Side-chain replacements in a nanobody against heme oxygenase

The starting design is a nanobody (VHH) modelled against a mostly helical surface of heme oxygenase from Alphaproteobacteria. All structures and binding effects here come from computation, not measurement.

Target sequence: MRTATAAHHDRVDAVFSRADLANRDHYARFLQAQAGAYLPVEAALERAGAARLVPDWEARRRSHRLRADLAALGIAVPDDGADIAFDDDAAVLGGVYVLEGSRLGGAMLARGVPAAFPKSFLTPDQSASWRHLLDLLEHKVIGPAERSSAIESASRVFLLFESNGLRYLRAD

Starting nanobody: QLQLVESGGGLVQAGGSLRLSCTASGSSYYMGWFRQGPGKEREFVAVINLANGSTYYVDSVKGRFTISRDNAKNTLYLQMNSLKSEDTAVYYCAAISLFGNADPYWGKGTRVTVSS

A model of the two together, with the target as the first chain:
């Protein structure tokens, strides 16, 4: 999974690193870019059965935190209705992999974000385990077809983050 | 894979100074310093965004510590002034990704002991 999507997440990192997280306008656009992908992806994962597949799914959800932070900044939530769906269990797990893969990096950087900024999205509860998610993937994504489905799904989710990042995080 | 090697740790009197170095075989868009005191979890100290030069510090070190990068030497620095006993820890260099993976790249650490 990690190696198969490396080029995708490297591009997304490049785009999102344009933001100075200590600048309020940059931080607001950073969260808007996140919301444009995170919110529709999380909703589609739930519709496709993420709560059934991932035992601690409720602890991993962060959409409510992202919506709260945007509301505190006075920013309208993007409502672009991204057309993303997950057709099988392996595809769902591929999408969850992407959403959860940013948790630790975001939490590490949140300590540097000004205390006055709303940062509930970057500082979620510590209950979700990355290792447990990786173990779940190893047990559920066992055949070539399932691995291919998970990788394709993860790649689609990374492309949605990149697209929203390019939309909201201009290189200026 | 990105390789990180810290140096510059040692024993120093309270009020003294040290400069930590981290030599990297490559970089990430966020490079930083973390520390782990005895029996504690690793905690954030400072990070620099190499895309735009922005720096971020934990409140307890603001005004005392300075993070910087020498691009010509591919070396990250942490200048530590006015050291206090609570700064005693193993200091780790890290490369941080927002989307790359859950496990950041870490160095092996360098020990700093601040005596009173």

Numbering runs sequentially along each chain, with no antibody scheme. The binder's L98 and F99 hydrogen-bond through their backbones to target D13, while their side chains share a hydrophobic patch made of target V12, F16, F30, L109 and F161. Binder F34, I96, P104 and W106 gather around target M108. Binder Y29, N49 and A51 meet target S17, and binder Y56 lies against the target loop from D20 to A22. Each round modifies the incumbent, the best design so far.

Round 1 pairs I to M at position 96 with G to Y at position 100. Predicted affinity decreases sharply. In the incumbent, I96 rests against target G105, M108 and L109, while G100 only grazes the target. The variant cannot be placed reliably, so there are no new contacts to interpret, and neither replacement can be blamed alone.

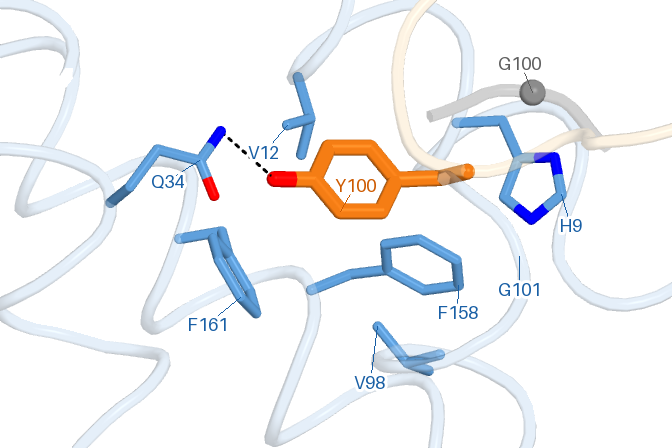
G to Y at position 100, with the old residue in gray, the new one in orange and target residues including H9, V12 and F158 in blue. These views use one predicted model apiece and draw its polar contacts as dashes; the text counts only contacts that most of the models share.

Round 2 tries L to I at position 98, and predicted binding is weaker. Isoleucine keeps the backbone hydrogen bond to target D13 and the contact with L109 but loses target F16 and F30. Binder Y56 also loses its hydrogen bonds. The two side chains are the same size, which suggests that branching next to the backbone suits this site less well.

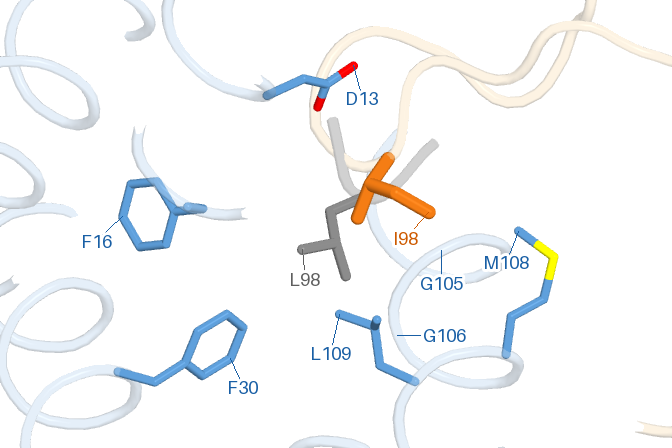
L to I at position 98, among target D13, F16, F30 and L109.

Round 3 combines A to N at position 51 with S to Y at position 97. Predicted affinity increases, and this variant becomes the incumbent. Where alanine simply touched target S17, the asparagine amide hydrogen-bonds to it and to the backbone of target A14. Binder Y97 gives up the serine's hydrogen bond to target D13 and hardly meets the target. The new bonds are a tempting explanation, but this pair alone cannot assign credit.

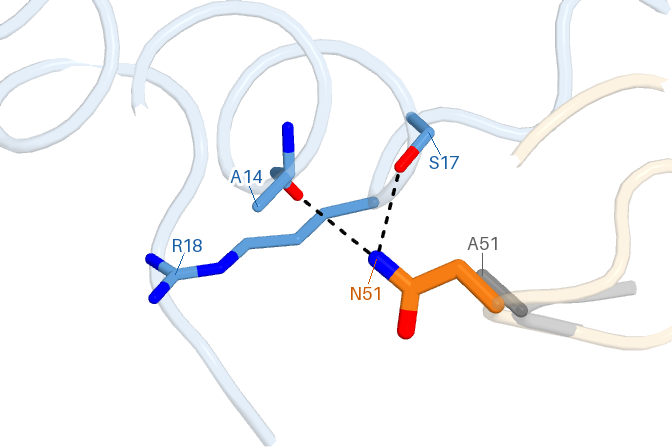
A to N at position 51, beside target A14, S17 and R18.

Round 4 makes the reverse replacement, N to A at position 51, and predicted affinity is essentially unchanged. The hydrogen bonds to target A14 and S17 disappear, while binder Y56 regains one to target D20. This variant differs from the start only by binder Y97, so the tyrosine probably supplies the previous gain, though its sparse contacts do not show how. The incumbent keeps both N51 and Y97.

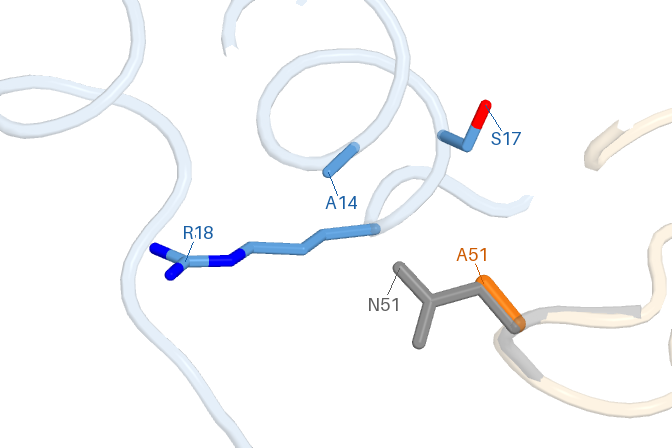
N to A at position 51, with target A14, S17 and R18.

In round 5, L to F at position 98 makes predicted binding weaker. The ring retains target F30 and reaches target S102, G105, G106 and L109, but leaves F16. Binder N49 and Y56 lose hydrogen bonds to the backbone of the target loop. The bulkier side chain may be shifting the binder at the expense of neighbouring contacts.

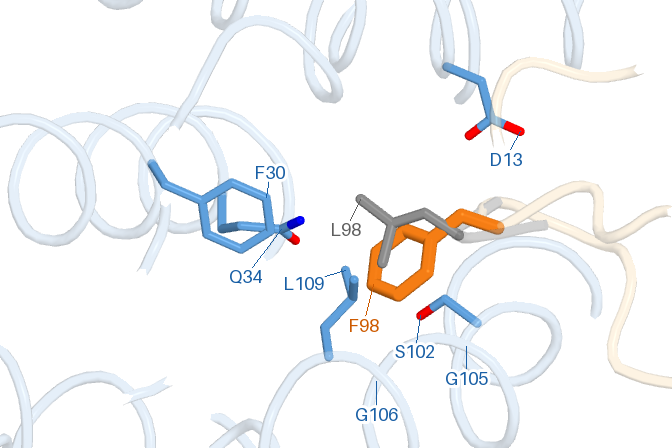
L to F at position 98, near target F30, S102, G106 and L109.

Round 6 brings N to Q at position 101 and D to E at position 103. Predicted binding is stronger, and both replacements enter the incumbent. Each lengthens a side chain by one methylene. Binder N101 contacted target G101 and W130, whereas Q101 only brushes G101, and binder position 103 stays at the fringe of target L104. Elsewhere, binder Y56 recovers its bond to target D20 and binder L98 its contact with target L109. The benefit may be indirect, and it belongs to the pair.

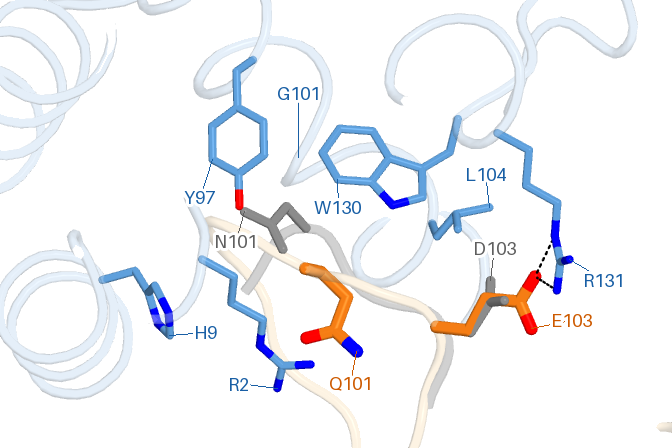
N to Q at position 101 and D to E at position 103, with target R2, G101, L104 and W130.

Round 7 tests Y to V at position 29 with A to Y at position 102, and predicted affinity decreases greatly. The smaller V29 holds target A14 and S17 but no longer reaches D13. Y102 spreads across target G101, R103, L104 and W130, where alanine made little contact, while binder Y56 loses its hydrogen bonds. The added surface does not rescue the pair, and either replacement could be responsible.

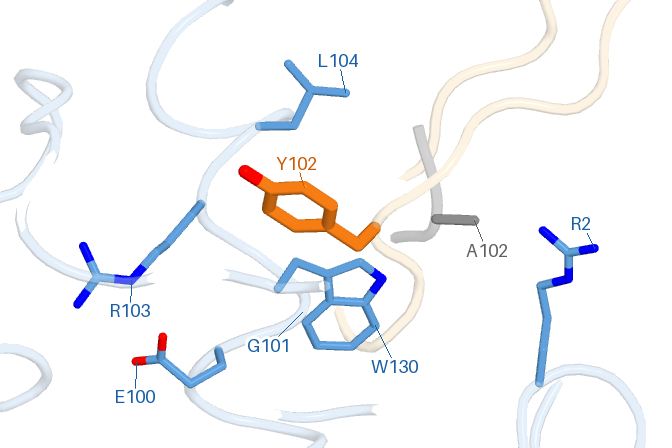
A to Y at position 102, against target G101, R103, L104 and W130.

Round 8 introduces Y to R at both positions 56 and 97. Predicted binding is much weaker. R56 abandons target D20, L21 and A22, staying on G112 and bonding to the backbone of target R111. R97 forms a salt bridge with target D10, where the tyrosine had no firm contact. Losing the loop and partly burying new charges are both plausible costs, which this round cannot separate.

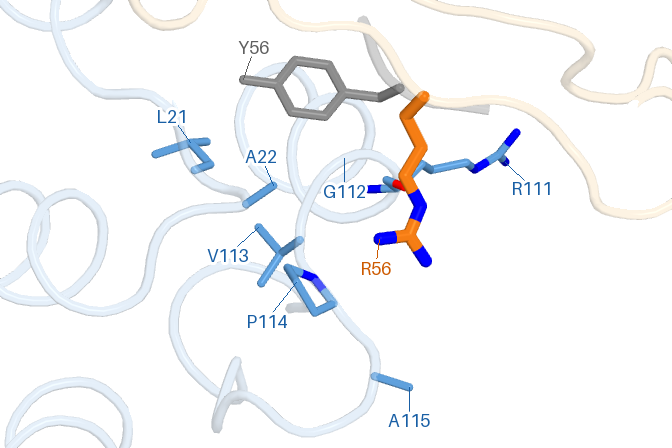
Y to R at position 56, with target L21, A22, R111 and G112.

With Y to F at position 29 and L to F at position 98, round 9 gives a decrease in predicted affinity. F29 preserves the tyrosine's contacts with target D13, A14 and S17. F98 again leaves target F16, this time reaching Q34, S102, G106 and L122. The resemblance to round 5 points toward position 98, although the missing hydroxyl at position 29 is not tested separately.

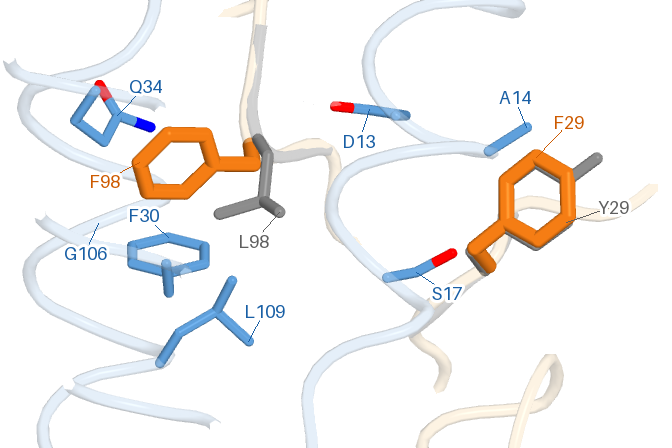
L to F at position 98 and Y to F at position 29, with target D13, S17, F30 and L109.

Round 10 tries G to D at position 100, and predicted binding becomes weaker. Glycine scarcely engages the target, whereas aspartate makes a salt bridge with target R2 and a hydrogen bond to target H9. These contacts look favorable and do not explain the result. Stripping water from a carboxylate may cost more than they repay, or the binder loop may need glycine's backbone freedom.

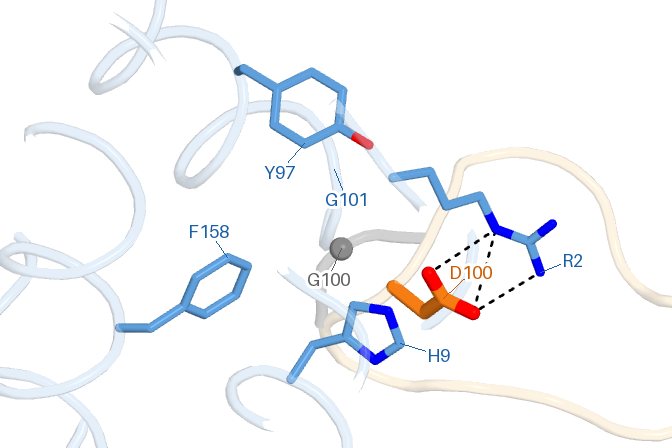
G to D at position 100, near target R2, H9 and F158.

Round 11 joins Y to T at position 56 with F to I at position 99. Predicted affinity decreases. The short threonine lets go of target D20, L21 and A22 and sits against R111 and G112. I99 keeps its backbone bond to target D13, holds V12 and F161 and adds F158, but loses its packing against D13 and F16. Either smaller side chain could account for the drop.

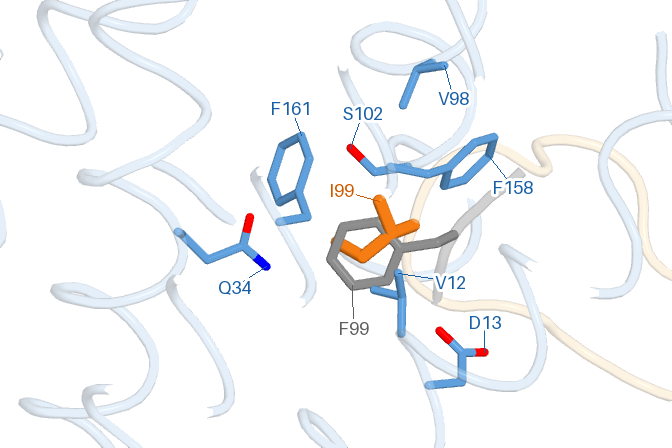
F to I at position 99, among target V12, D13, F158 and F161.

Round 12 combines N to A at position 51 with L to I at position 98, and predicted binding is far weaker. A51 loses the hydrogen bonds to target A14 and S17, while I98 retains all of the leucine's partners. The contacts do not account for so large a loss. Since the alanine made little difference in round 4, those bonds may matter more when the fit at position 98 is disturbed.

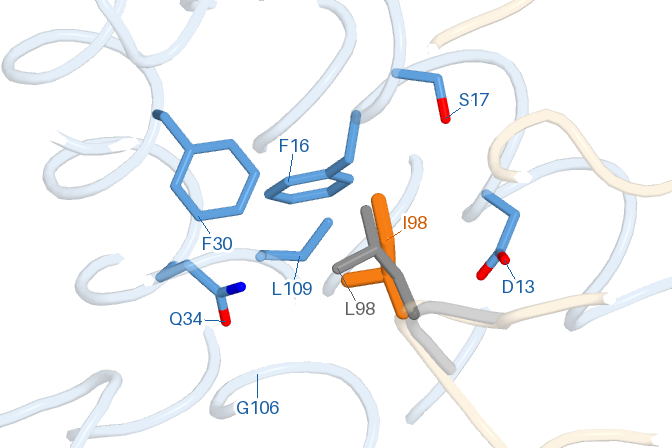
L to I at position 98, with target D13, F16, S17 and F30.

In round 13, N to S at position 52 accompanies L to I at position 98. Predicted affinity decreases. Serine lacks the asparagine's hydrogen bond to the backbone of target R18, and I98 loses target F30 while leaning on D13 and S17. The effects are entangled, but isoleucine at this position has now fared worse than leucine in three different variants.

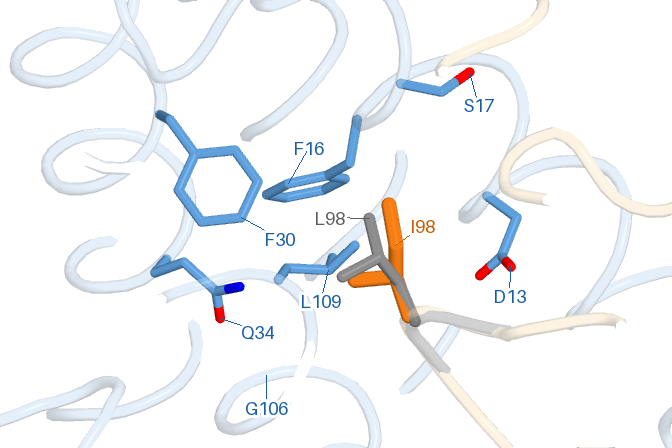
L to I at position 98, beside target F16, S17, F30 and L109.

Round 14 makes the single replacement L to Y at position 98, with weaker predicted binding as the result. Tyrosine hydrogen-bonds to target Q34 and adds packing against target S102, G105, G106 and L122. Like phenylalanine, it keeps F30 but loses F16. The site appears to prefer leucine's shape to the wider reach of a ring.

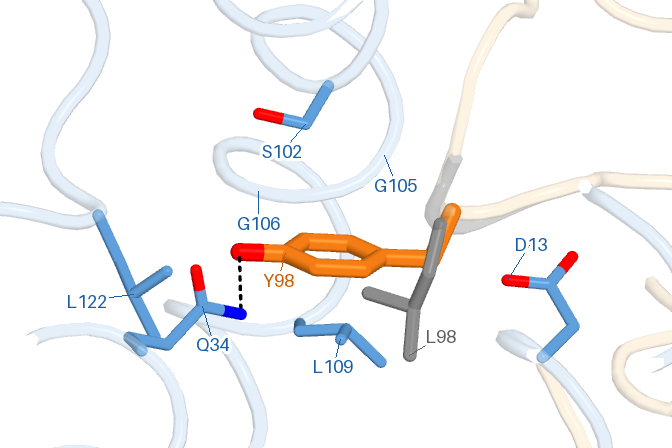
L to Y at position 98, with target Q34, S102, L109 and L122.

Round 15 pairs Y to Q at position 30 with L to Q at position 98. Predicted affinity decreases steeply. In the incumbent, Y30 rests on target S17 and L109, and L98 on target F16, F30 and L109. The variant yields no trustworthy binding geometry. Polar amides are probably poor partners for this largely nonpolar surface, but there are no new contacts to confirm it.

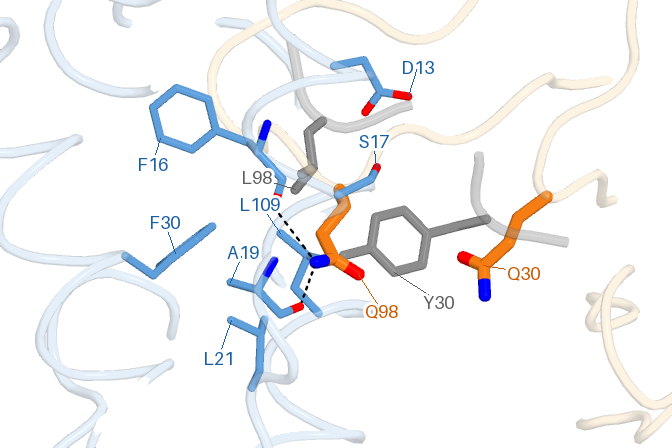
L to Q at position 98 and Y to Q at position 30, with target F16, S17, F30 and L109.

Round 16 tests N to D at position 51 with S to F at position 54, and predicted binding is much weaker. D51 loses the bonds to target A14 and S17 and finds no lasting partner, and binder N52 loses its bond to target R18. F54 lies against target D20, which serine only skimmed. A new negative charge, a bulky ring beside an acidic residue, or both may unsettle this binder loop.

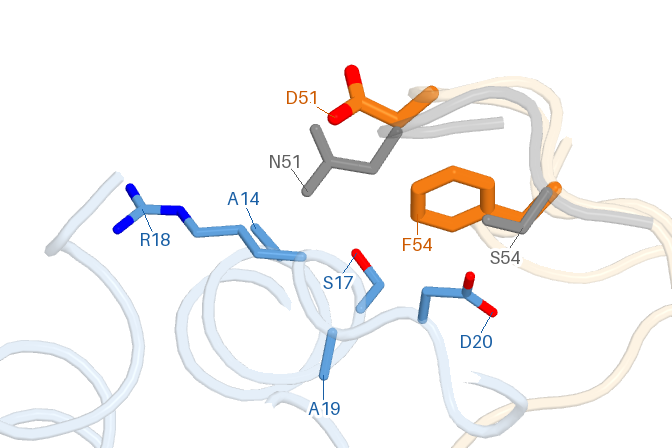
N to D at position 51 and S to F at position 54, near target A14, S17, R18 and D20.

Round 17 tries Y to L at position 56. Predicted affinity increases, and the replacement is kept. Leucine cannot make the tyrosine's hydrogen bonds to target D20 and the L21 backbone, yet it preserves the packing against target L21, A22 and G112. Binder P104 also gains contact with target L104. Nonpolar fit seems to matter more here than those bonds, consistent with arginine and threonine, which both lost L21 and A22.

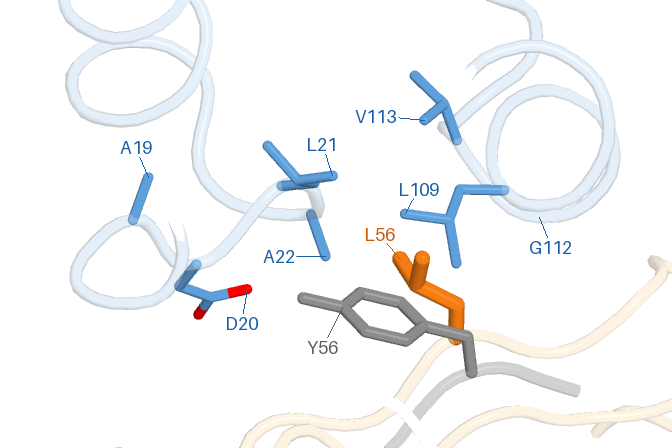
Y to L at position 56, against target D20, L21, A22 and G112.

This variant is the best design overall, with much stronger predicted binding than the start and a confidently modelled interface. It carries A to N at position 51, Y to L at position 56, S to Y at position 97, N to Q at position 101 and D to E at position 103.

Final nanobody: QLQLVESGGGLVQAGGSLRLSCTASGSSYYMGWFRQGPGKEREFVAVINLNNGSTLYVDSVKGRFTISRDNAKNTLYLQMNSLKSEDTAVYYCAAIYLFGQAEPYWGKGTRVTVSS

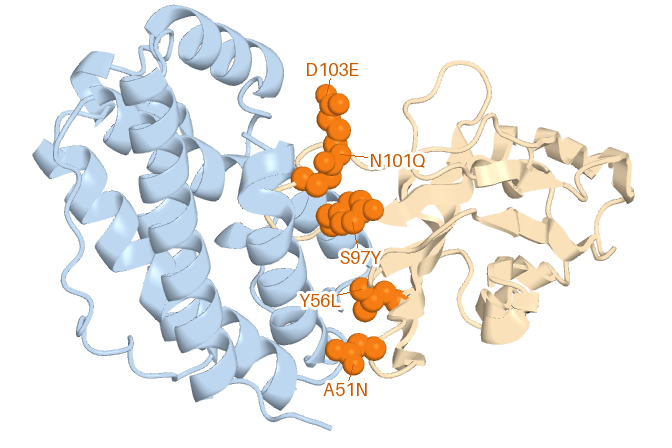
The whole final complex, with the target in pale blue, the binder in pale orange and side chains that differ from the start as orange spheres.

The predictions favor an interface built around binder positions 98 and 99, with their backbones bonded to target D13 and hydrophobic side chains on the patch around target F16, F30 and F161. Leucine is preferred at 98 over isoleucine, phenylalanine and tyrosine. Phenylalanine remains the choice at 99, though its only alternative came paired with another replacement. Binder position 56 favors leucine, nonpolar and long enough to reach target L21 and A22. The hydrophobic cluster around target M108 is present in both the starting and final designs but is largely untested.

Around that core, the predictions favor a binder with tyrosine at 97, glycine at 100, and Q101 together with E103. Position 51 accepts asparagine or alanine when binder L98 is in place. The things to avoid are aspartate at 100 and, on the less certain evidence of paired replacements, new charges at 51, 56 or 97, glutamine at 30 or 98, valine at 29, methionine at 96, and large rings at 54, 100 or 102. On this surface, an added hydrogen bond or salt bridge is a poor guide to predicted affinity, and well-matched nonpolar shape appears to count for more.